Researcher: The surface the binder covers on this target, an antibiotic biosynthesis monooxygenase from the Terrabacteria group, is a mixed one: helix, neighbouring strands and the loops beside them, much of it hydrophobic with charged and polar groups around it. The binder is a nanobody, which reaches it with its three variable loops, CDR1 to CDR3. Both chains are numbered sequentially from their first residue.
Target sequence: MRDCEVPPYPILEAVMLQIKPGTASAFEAAFRQASPIIASMRGYGGHDLHRCLEIPGKYLLLVRWETLEDRAIASY
Starting nanobody: QVQLVESGGGLVQPGRSLRLSCAASGYDIEYYLVAWYRQAPGKQRELVASIFLERFIKYADSVKGRFTISRDNGKNTVYLQMNSLKPEDTAVYYCNVPVENYWGQGTQVTVSS

The predicted pose of the binder on its target:
């Protein structure tokens, strides 16, 4: 069995978002403008935005961080 | 109809504090990037601070450590707490939602002895 790889960004933050009905296109455009802000944070290891197909307006934002402290600093 | 209304500006002495508010109506700003800009006479408008999701925050170097941006989603409002004000902070302050190109009317901040 292979040794387990430790990912370089082991902290995964999940943010659930519920936007107003009928605003999905505007939100996705706004999110594209916000992506550089997210990417500029210390310890940032990537992010993904996922749209829920079953619930209109529901999104999941995943952000990877190098440390738990980096996540806490970004939130403040 | 969508509106952004800034308030909280005024004339203050150096070293004092002001809190600016940007209240949105007709539009829910909770999941959007919101920014404060300022423009002094004869200068270009410059970014002061921006906030996304109450947590992804960026400041201009000139205000870092003195200004704090925050939001209250229950009031659909973004705030700029301005501490240790200096004469060079004198400007009209605007809030903006960049993706929608919504701008407020601006609120004047004057820092003068």
């Amino acid at each position: 069995m292979r040794d387990c790889e430790v990912p370089p960004y082991p902290i995964l933050e999940a943010v659930m978002l519920q936007i107003k009905p009928g605003t999905a296109s505007a939100f996705e455009a706004a999110f594209r403008q916000a992506s550089p802000i997210i990417a500029s944070m210390r310890g940032y290891g990537g992010h993904d935005l996922h749209r829920c197909l079953e619930i209109p307006g529901k999104y999941l934002l995943l952000v990877r961080w190098e440390t738990l402290e980096d996540r806490a600093i970004a939130s403040y | 109809q969508v509106q952004l209304v800034e308030s909280g500006g005024g004339l203050v002495q150096p070293g004092r504090s002001l809190r600016l508010s940007c209240a949105a109506s007709g539009y829910d700003i909770e999941y959007y990037l919101v920014a404060w800009y300022r423009q002094a006479p004869g200068k270009q408008r410059e970014l002061v601070a921006s906030i996304f999701l109450e947590r992804f925050i960026k400041y201009a170097d000139s205000v870092k450590g003195r200004f704090t941006i925050s939001r209250d989603n229950g009031k659909n409002t973004v705030y700029l707490q301005m501490n240790s004000l200096k004469p060079e902070d004198t400007a009209v302050y605007y809030c903006n939602v960049p993706v929608e190109n919504y701008w407020g009317q601006g609120t004047q901040v004057t820092v003068s002895s």

Modeller: Everything said here about structure or binding is computed, with the effects judged from modelled interfaces and not measured at a bench. In the starting model, CDR1 and CDR3 lie mainly against target helix residues such as F27 and A30. CDR2 reaches I38, W65 and the loop near S75. This is the first template, and each substitution is compared with the best design so far.

Researcher: Start in CDR1 with Y32R. The binder's Y32 rests against F27 and A30 of the target. Is the predicted binding lower or higher after the substitution?

Modeller: Higher, by the prediction, so Y32R joins the template. R32 touches only A26 of the target, fewer residues than the tyrosine did. Elsewhere, the binder's D28 gains a salt bridge with target K20, L33 reaches I37, and R55 hydrogen-bonds to S75. The contacts at position 32 itself don't explain the gain.

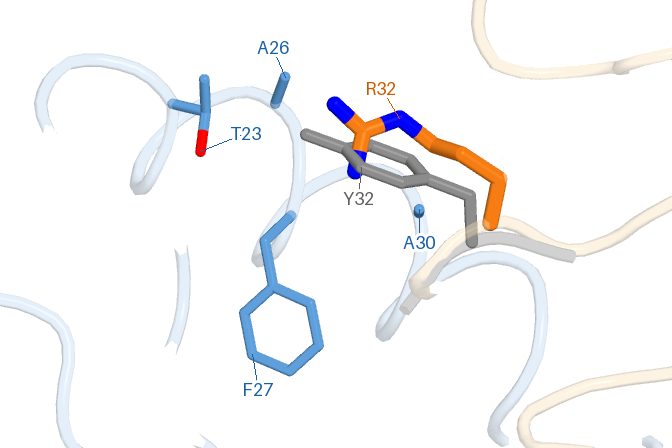
Y32R in close-up, with the old side chain gray, the new one orange and target residues T23, A26, F27 and A30 blue. Only one of the repeated predictions is pictured each time, with dashes for its possible hydrogen bonds; the discussion ignores those that don't recur across predictions.

Researcher: Next to it is L33, also in CDR1, which sits on the target's Q33 and I37. I hope you don't mind my asking, but does L33I reduce how well the binder is expected to hold on?

Modeller: Yes, the modelled hold is reduced, and the template keeps L33. I33 still meets Q33 and I37 and adds A34, but contacts loosen elsewhere: R55 loses its hydrogen bond to S75, K58 leaves I37 and V99 leaves A29. Isoleucine is as hydrophobic as leucine but branches closer to the backbone, so shape is the likelier problem.

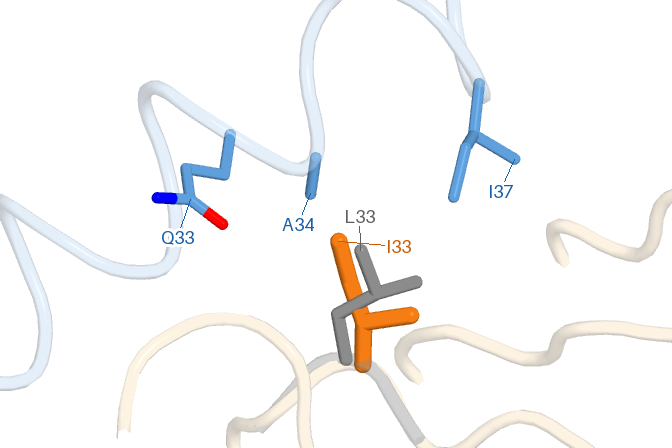
L33I in close-up, beside target residues Q33, A34 and I37.

Researcher: In CDR3, V99 lies against A29 and A30 of the target, and its backbone hydrogen-bonds to Q33. Assess whether V99S damages the predicted binding.

Modeller: It doesn't; predicted binding is stable, and with no gain the template keeps V99. S99 retains only A30, and the backbone bond to Q33 stays. Around it, L33 picks up A34, R32 leaves A26, and R55 trades its side-chain bond to S75 for a backbone one. The smaller, more polar serine seems to be tolerated here.

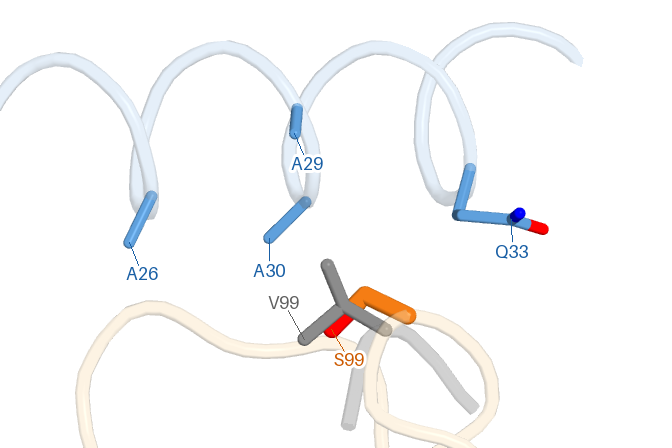
V99S in close-up, beside target residues A26, A29, A30 and Q33.

Researcher: Back to CDR1, where D28 pairs its negative charge with the positive charge of target K20. Is predicted binding lower or higher after D28W?

Modeller: Lower, according to the model, so D28 stays in the template. W28 makes only slight contact with K20. The likely reason is the lost salt bridge: tryptophan is large but carries no charge to answer the lysine.

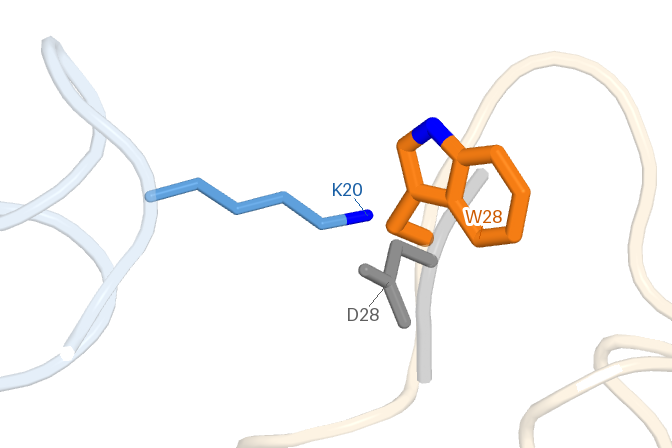
D28W in close-up, beside target residue K20.

Researcher: R55 in CDR2 has a salt bridge with the target's E13 and a hydrogen bond to S75, but it also sits near R71, a like charge. Does R55L reduce the hold the model expects?

Modeller: Yes, the expected hold is weaker, and R55 remains. L55 moves onto I73 of the target. F52 gains F27 and A30 but gives up I38, F56 swaps W65 for M41, and Y31 loses L17. A plausible reason is that leucine's side chain cannot hydrogen-bond in a spot where the arginine did.

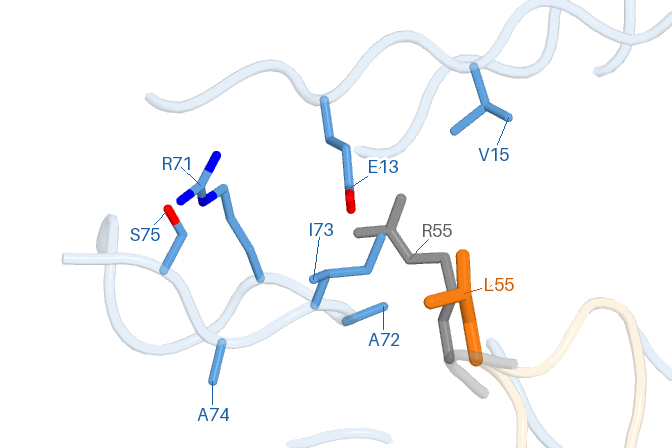
R55L in close-up, beside target residues E13, V15, R71, A72, I73, A74 and S75.

Researcher: F52, also in CDR2, lies among F31, A34 and I38 on the target's helices. Assess whether F52V damages predicted binding.

Modeller: It does, and severely: predicted binding drops a long way, and F52 stays. The model no longer settles on a trustworthy placement for the complex, so there are no new contacts to read. Valine is hydrophobic too, but smaller and without an aromatic ring, so it probably leaves much of that helical surface unfilled.

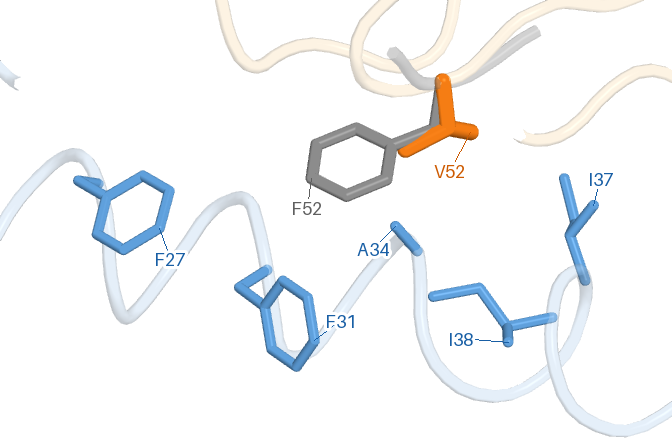
F52V in close-up, beside target residues F27, F31, A34, I37 and I38.

Researcher: The other CDR2 phenylalanine, F56, covers I38, L61 and W65, where helix meets strand on the target. Is binding expected to be lower or higher after F56L?

Modeller: Much lower in the prediction, and the template keeps F56. Again the modelled complex has no dependable arrangement. Leucine keeps the hydrophobic character but not the flat ring or its reach, which suggests that an aromatic side chain matters here.

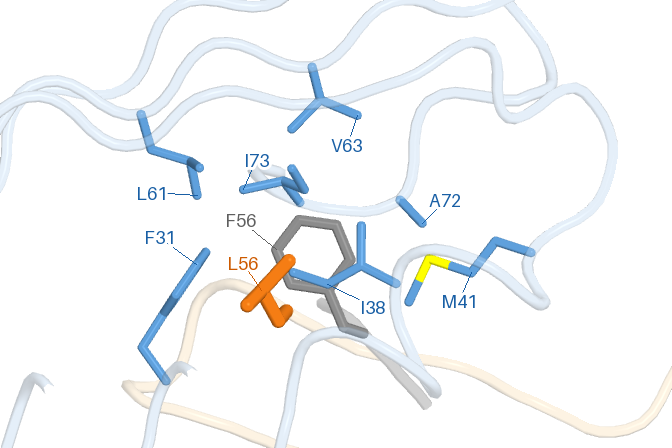
F56L in close-up, beside target residues F31, I38, M41, L61, V63, A72 and I73.

Researcher: Return to R55, with its salt bridge to E13, its bond to S75 and its unfavourable neighbour R71. Does R55N, a shorter and uncharged choice, reduce the predicted hold?

Modeller: No, the predicted hold becomes firmer, and R55N enters the template. The N55 side chain hydrogen-bonds to the backbone of target A72 and rests on that residue. F56 now reaches M41, A72 and I73 as well, while Y31 loses Q18 and L53 loses L17. Asparagine gives up the salt bridge but stays polar and no longer faces R71 with a like charge, which may be why it does well.

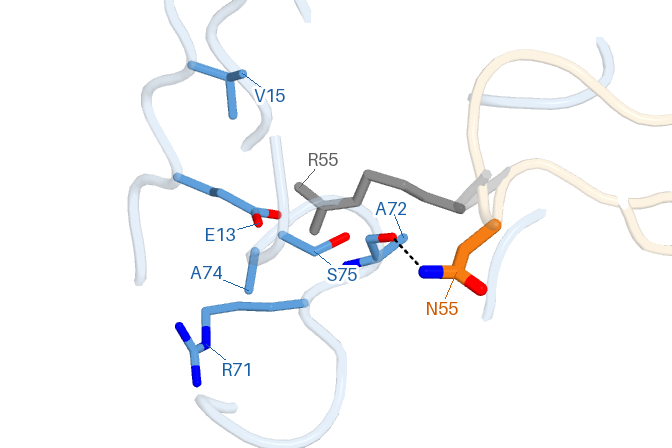
R55N in close-up, beside target residues E13, V15, R71, A72, A74 and S75.

Researcher: F56 now touches I38, M41, W65, A72 and I73 of the target. Assess whether F56L damages predicted binding in this new setting.

Modeller: It does, again by a wide margin, and F56 stays. The model finds no reliable placement. With N55 alongside, the smaller, non-aromatic leucine still looks like a poor substitute for the ring.

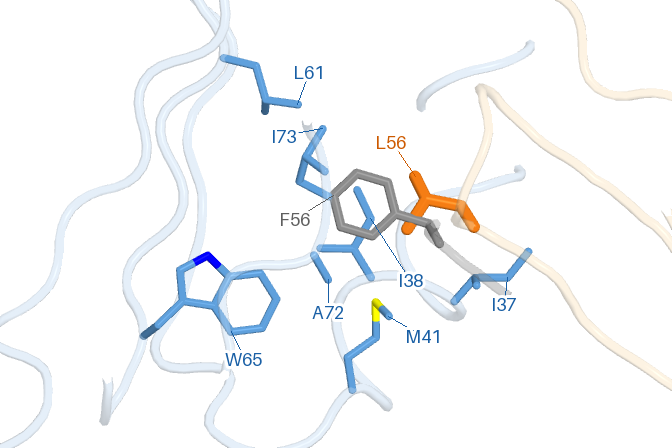
F56L in the newer template, beside target residues I37, I38, M41, L61, W65, A72 and I73.

Researcher: L53, at the tip of CDR2, now sits against the target's Y76. Is predicted binding lower or higher after L53N?

Modeller: Far lower in the prediction, so L53 is kept. No believable pose comes out, and so no contacts for N53 can be trusted. Asparagine is polar where leucine met an aromatic ring, and that loss of hydrophobic contact is the probable cost.

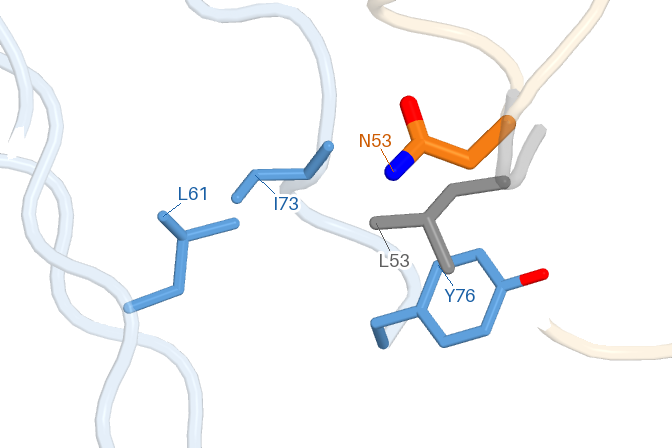
L53N, laid onto the earlier design's pose, beside target residues L61, I73 and Y76.

Researcher: I57, late in CDR2, only grazes I37 and M41 of the target. Does I57T reduce the hold expected by the model?

Modeller: No, the model expects a firmer hold, and I57T becomes part of the template. T57 grazes the same two residues just as lightly. Threonine is more polar than isoleucine and similarly branched, but the contacts don't show why it scores as an improvement.

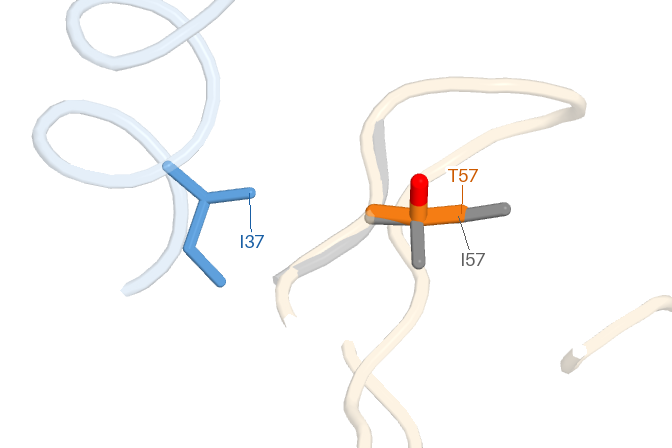
I57T in close-up, beside target residue I37.

Researcher: R32 in CDR1 touches the target's A26. Assess whether R32L, which removes the charge, damages predicted binding.

Modeller: It doesn't; the prediction is essentially level, and the template keeps R32. L32 also rests on A26, while V99 loses A30. The positive charge at position 32 therefore seems dispensable, at least when leucine replaces it.

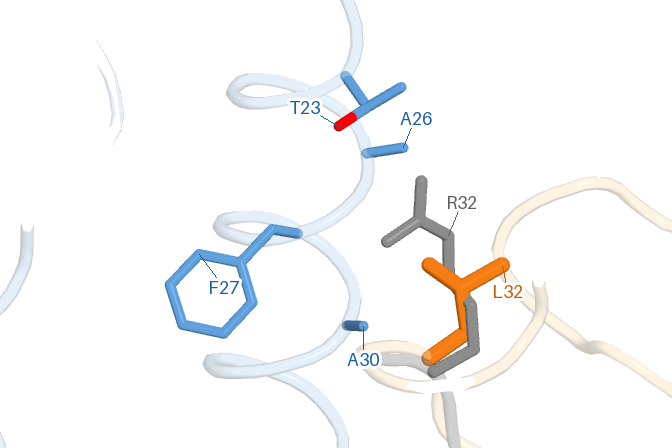
R32L in close-up, beside target residues T23, A26, F27 and A30.

Researcher: P98 in CDR3 has slight contact with target Q33. Is the predicted binding lower or higher after P98A?

Modeller: Neither; it is predicted to be about the same, so P98 stays. A98 lightly touches A30 as well as Q33. V99 leaves A30 and loses its backbone bond to Q33, though it still rests on that residue. With so little contact at position 98 to begin with, a small effect is unsurprising.

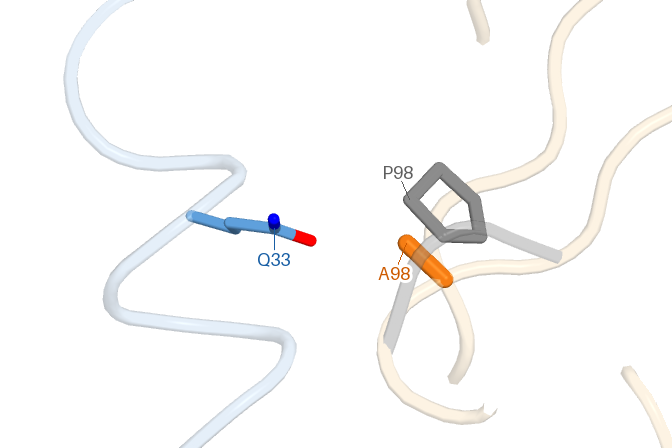
P98A in close-up, beside target residue Q33.

Researcher: L33 still lies on Q33 and I37 of the target. Does L33H reduce how well the binder is predicted to hold?

Modeller: Yes, drastically in the prediction, and L33 stays. The whole pose shifts: H33 lands on G46 and its backbone hydrogen-bonds to D48, away from the original site. D28 loses its salt bridge with K20, R32 leaves A26 and F52 leaves A30. Histidine is more polar than leucine and probably suits the spot by I37 badly.

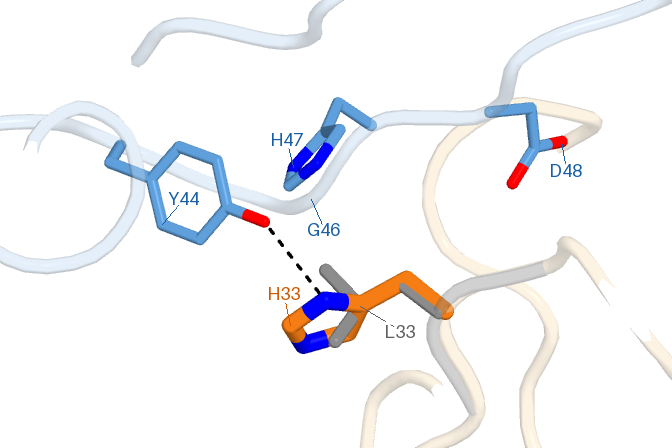
L33H, with the old binder laid onto the new pose, beside target residues Y44, G46, H47 and D48.

Researcher: S50, at the start of CDR2, is only just within reach of the target's I37. Assess whether S50N damages predicted binding.

Modeller: It doesn't; predicted binding holds steady, and S50 is kept. The longer N50 makes fuller contact with I37, while V99 loses its backbone bond to Q33. A polar side chain against isoleucine probably adds little.

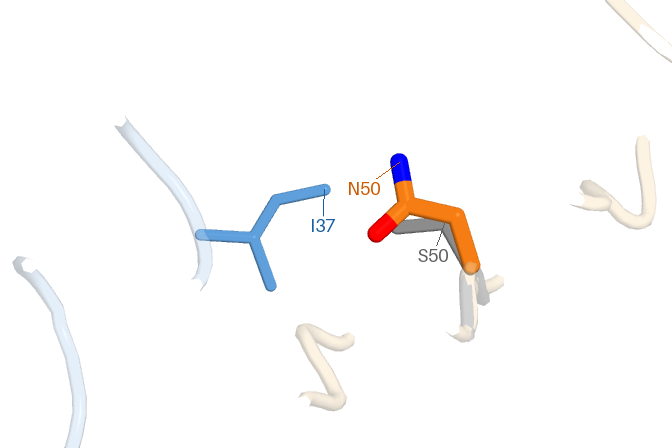
S50N in close-up, beside target residue I37.

Researcher: R32 again, on the target's A26. Is predicted binding lower or higher after R32Y, which restores the starting residue in the current template?

Modeller: Lower, in the model's estimate, so R32 remains. Y32 touches A26, F27 and A30, more than arginine does, and Y31 gains Q18, while F52 loses A30. The extra contact at position 32 doesn't bring a better prediction, and the contacts don't make clear why.

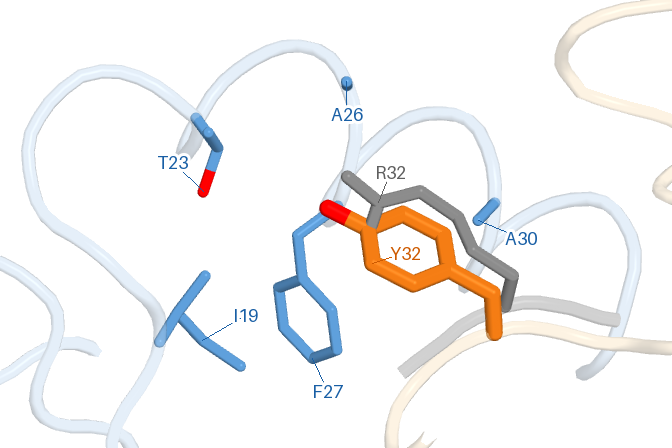
R32Y in close-up, beside target residues I19, T23, A26, F27 and A30.

Researcher: N55 hydrogen-bonds through its side chain to the backbone of target A72. Does N55V reduce the predicted hold?

Modeller: Yes, the hold is predicted to weaken, and N55 stays. V55 covers A72, I73 and Y76, so it gains hydrophobic contact, but its side chain cannot hydrogen-bond. That missing bond is the likely cost, in keeping with the result for leucine here.

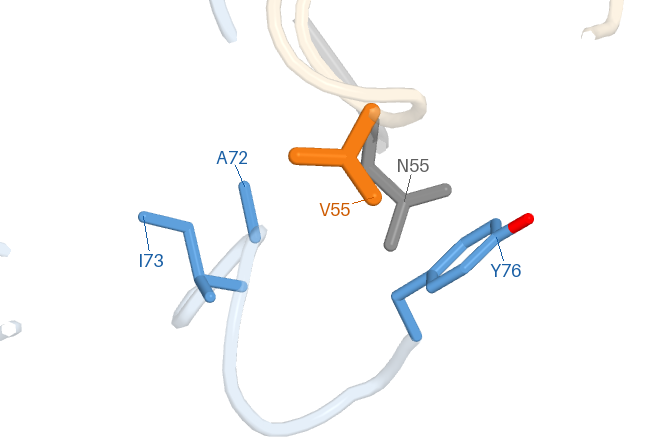
N55V in close-up, beside target residues A72, I73 and Y76.

Researcher: T57 has only light contact with I37 and M41 of the target. Assess whether T57W damages predicted binding.

Modeller: It does; predicted binding suffers, and T57 remains. W57 settles on M41 and I73, but N55 loses both its hydrogen bond and its contact with A72, and F52 leaves A30. The bulk of tryptophan probably disturbs its neighbours more than its own contacts repay.

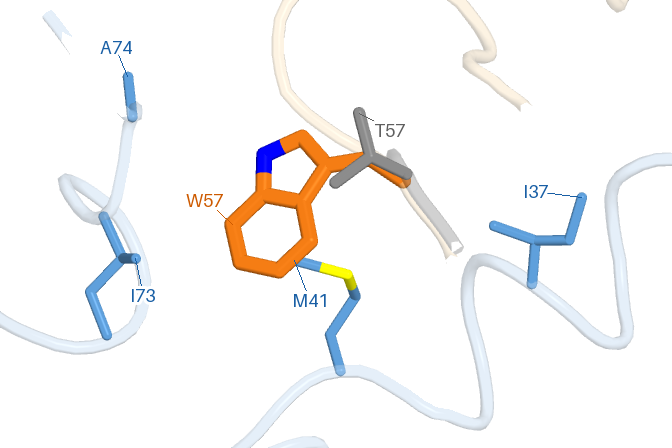
T57W in close-up, beside target residues I37, M41, I73 and A74.

Researcher: One more at position 32, where R32 rests on the target's A26. Is predicted binding lower or higher after R32Q?

Modeller: Higher, by the prediction, and R32Q enters the template. Q32 stays on A26 and its side chain also hydrogen-bonds to that residue's backbone. F52 gains F27, while V99 loses its backbone bond to Q33. The new hydrogen bond, made without a charge, is a reasonable explanation.

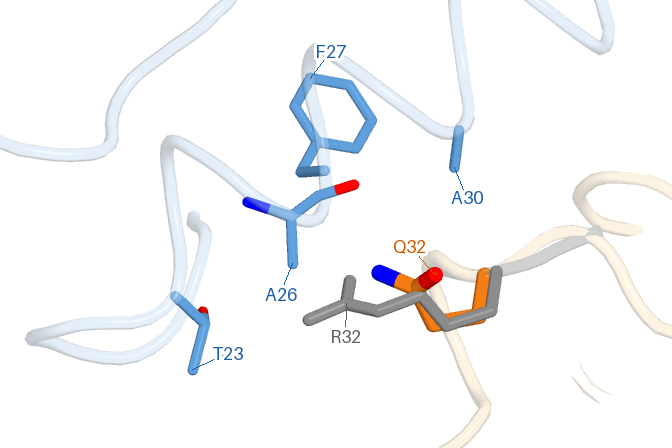
R32Q in close-up, beside target residues T23, A26, F27 and A30.

Researcher: Which design stands as the overall best, and how does it compare with the start?

Modeller: It is the last template, carrying Y32Q, R55N and I57T, and it is predicted to bind far better than the starting nanobody.
Final nanobody: QVQLVESGGGLVQPGRSLRLSCAASGYDIEYQLVAWYRQAPGKQRELVASIFLENFTKYADSVKGRFTISRDNGKNTVYLQMNSLKPEDTAVYYCNVPVENYWGQGTQVTVSS

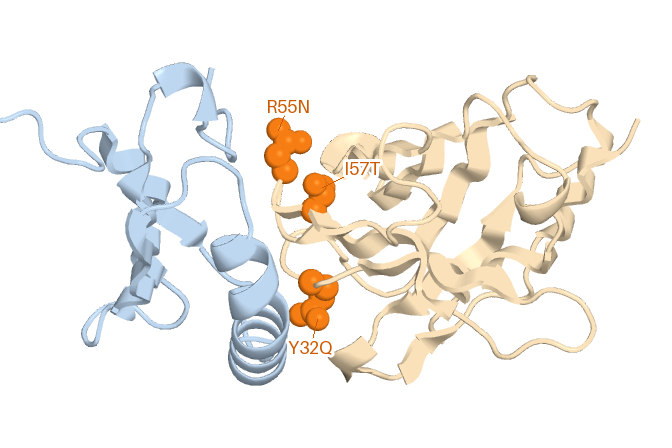
The whole final complex, target pale blue and binder pale orange, with the side chains that differ from the start as orange spheres.

Researcher: What, then, does this target want from a binder?

Modeller: The predictions favor a hydrophobic core in CDR2 with selected polar contacts around it. F52, against the target's helices, and F56, between I38, W65 and I73, carry much of the interface. Both call for a large aromatic side chain, since valine at 52 and leucine at 56 do badly. L53 should stay hydrophobic rather than become asparagine, and L33 does better as leucine than as isoleucine or, especially, histidine.

Researcher: And the polar positions?

Modeller: Position 28 favors a negative charge facing K20. Position 55 favors asparagine, which can bond to the backbone of A72; arginine is second to it, and the purely hydrophobic leucine and valine are best avoided. At position 32, glutamine is favored, arginine and leucine come out about level, and tyrosine trails despite touching more. Position 57 prefers threonine to isoleucine or bulky tryptophan, though the reason for its gain over isoleucine is unclear. S50, P98 and V99 tolerate the single changes tried, and the backbone bond from V99 to Q33 seems dispensable, as the best design lacks it. The broader lesson is to keep the aromatic anchors, place polar groups where they can find a partner, and not assume that more contact means better binding.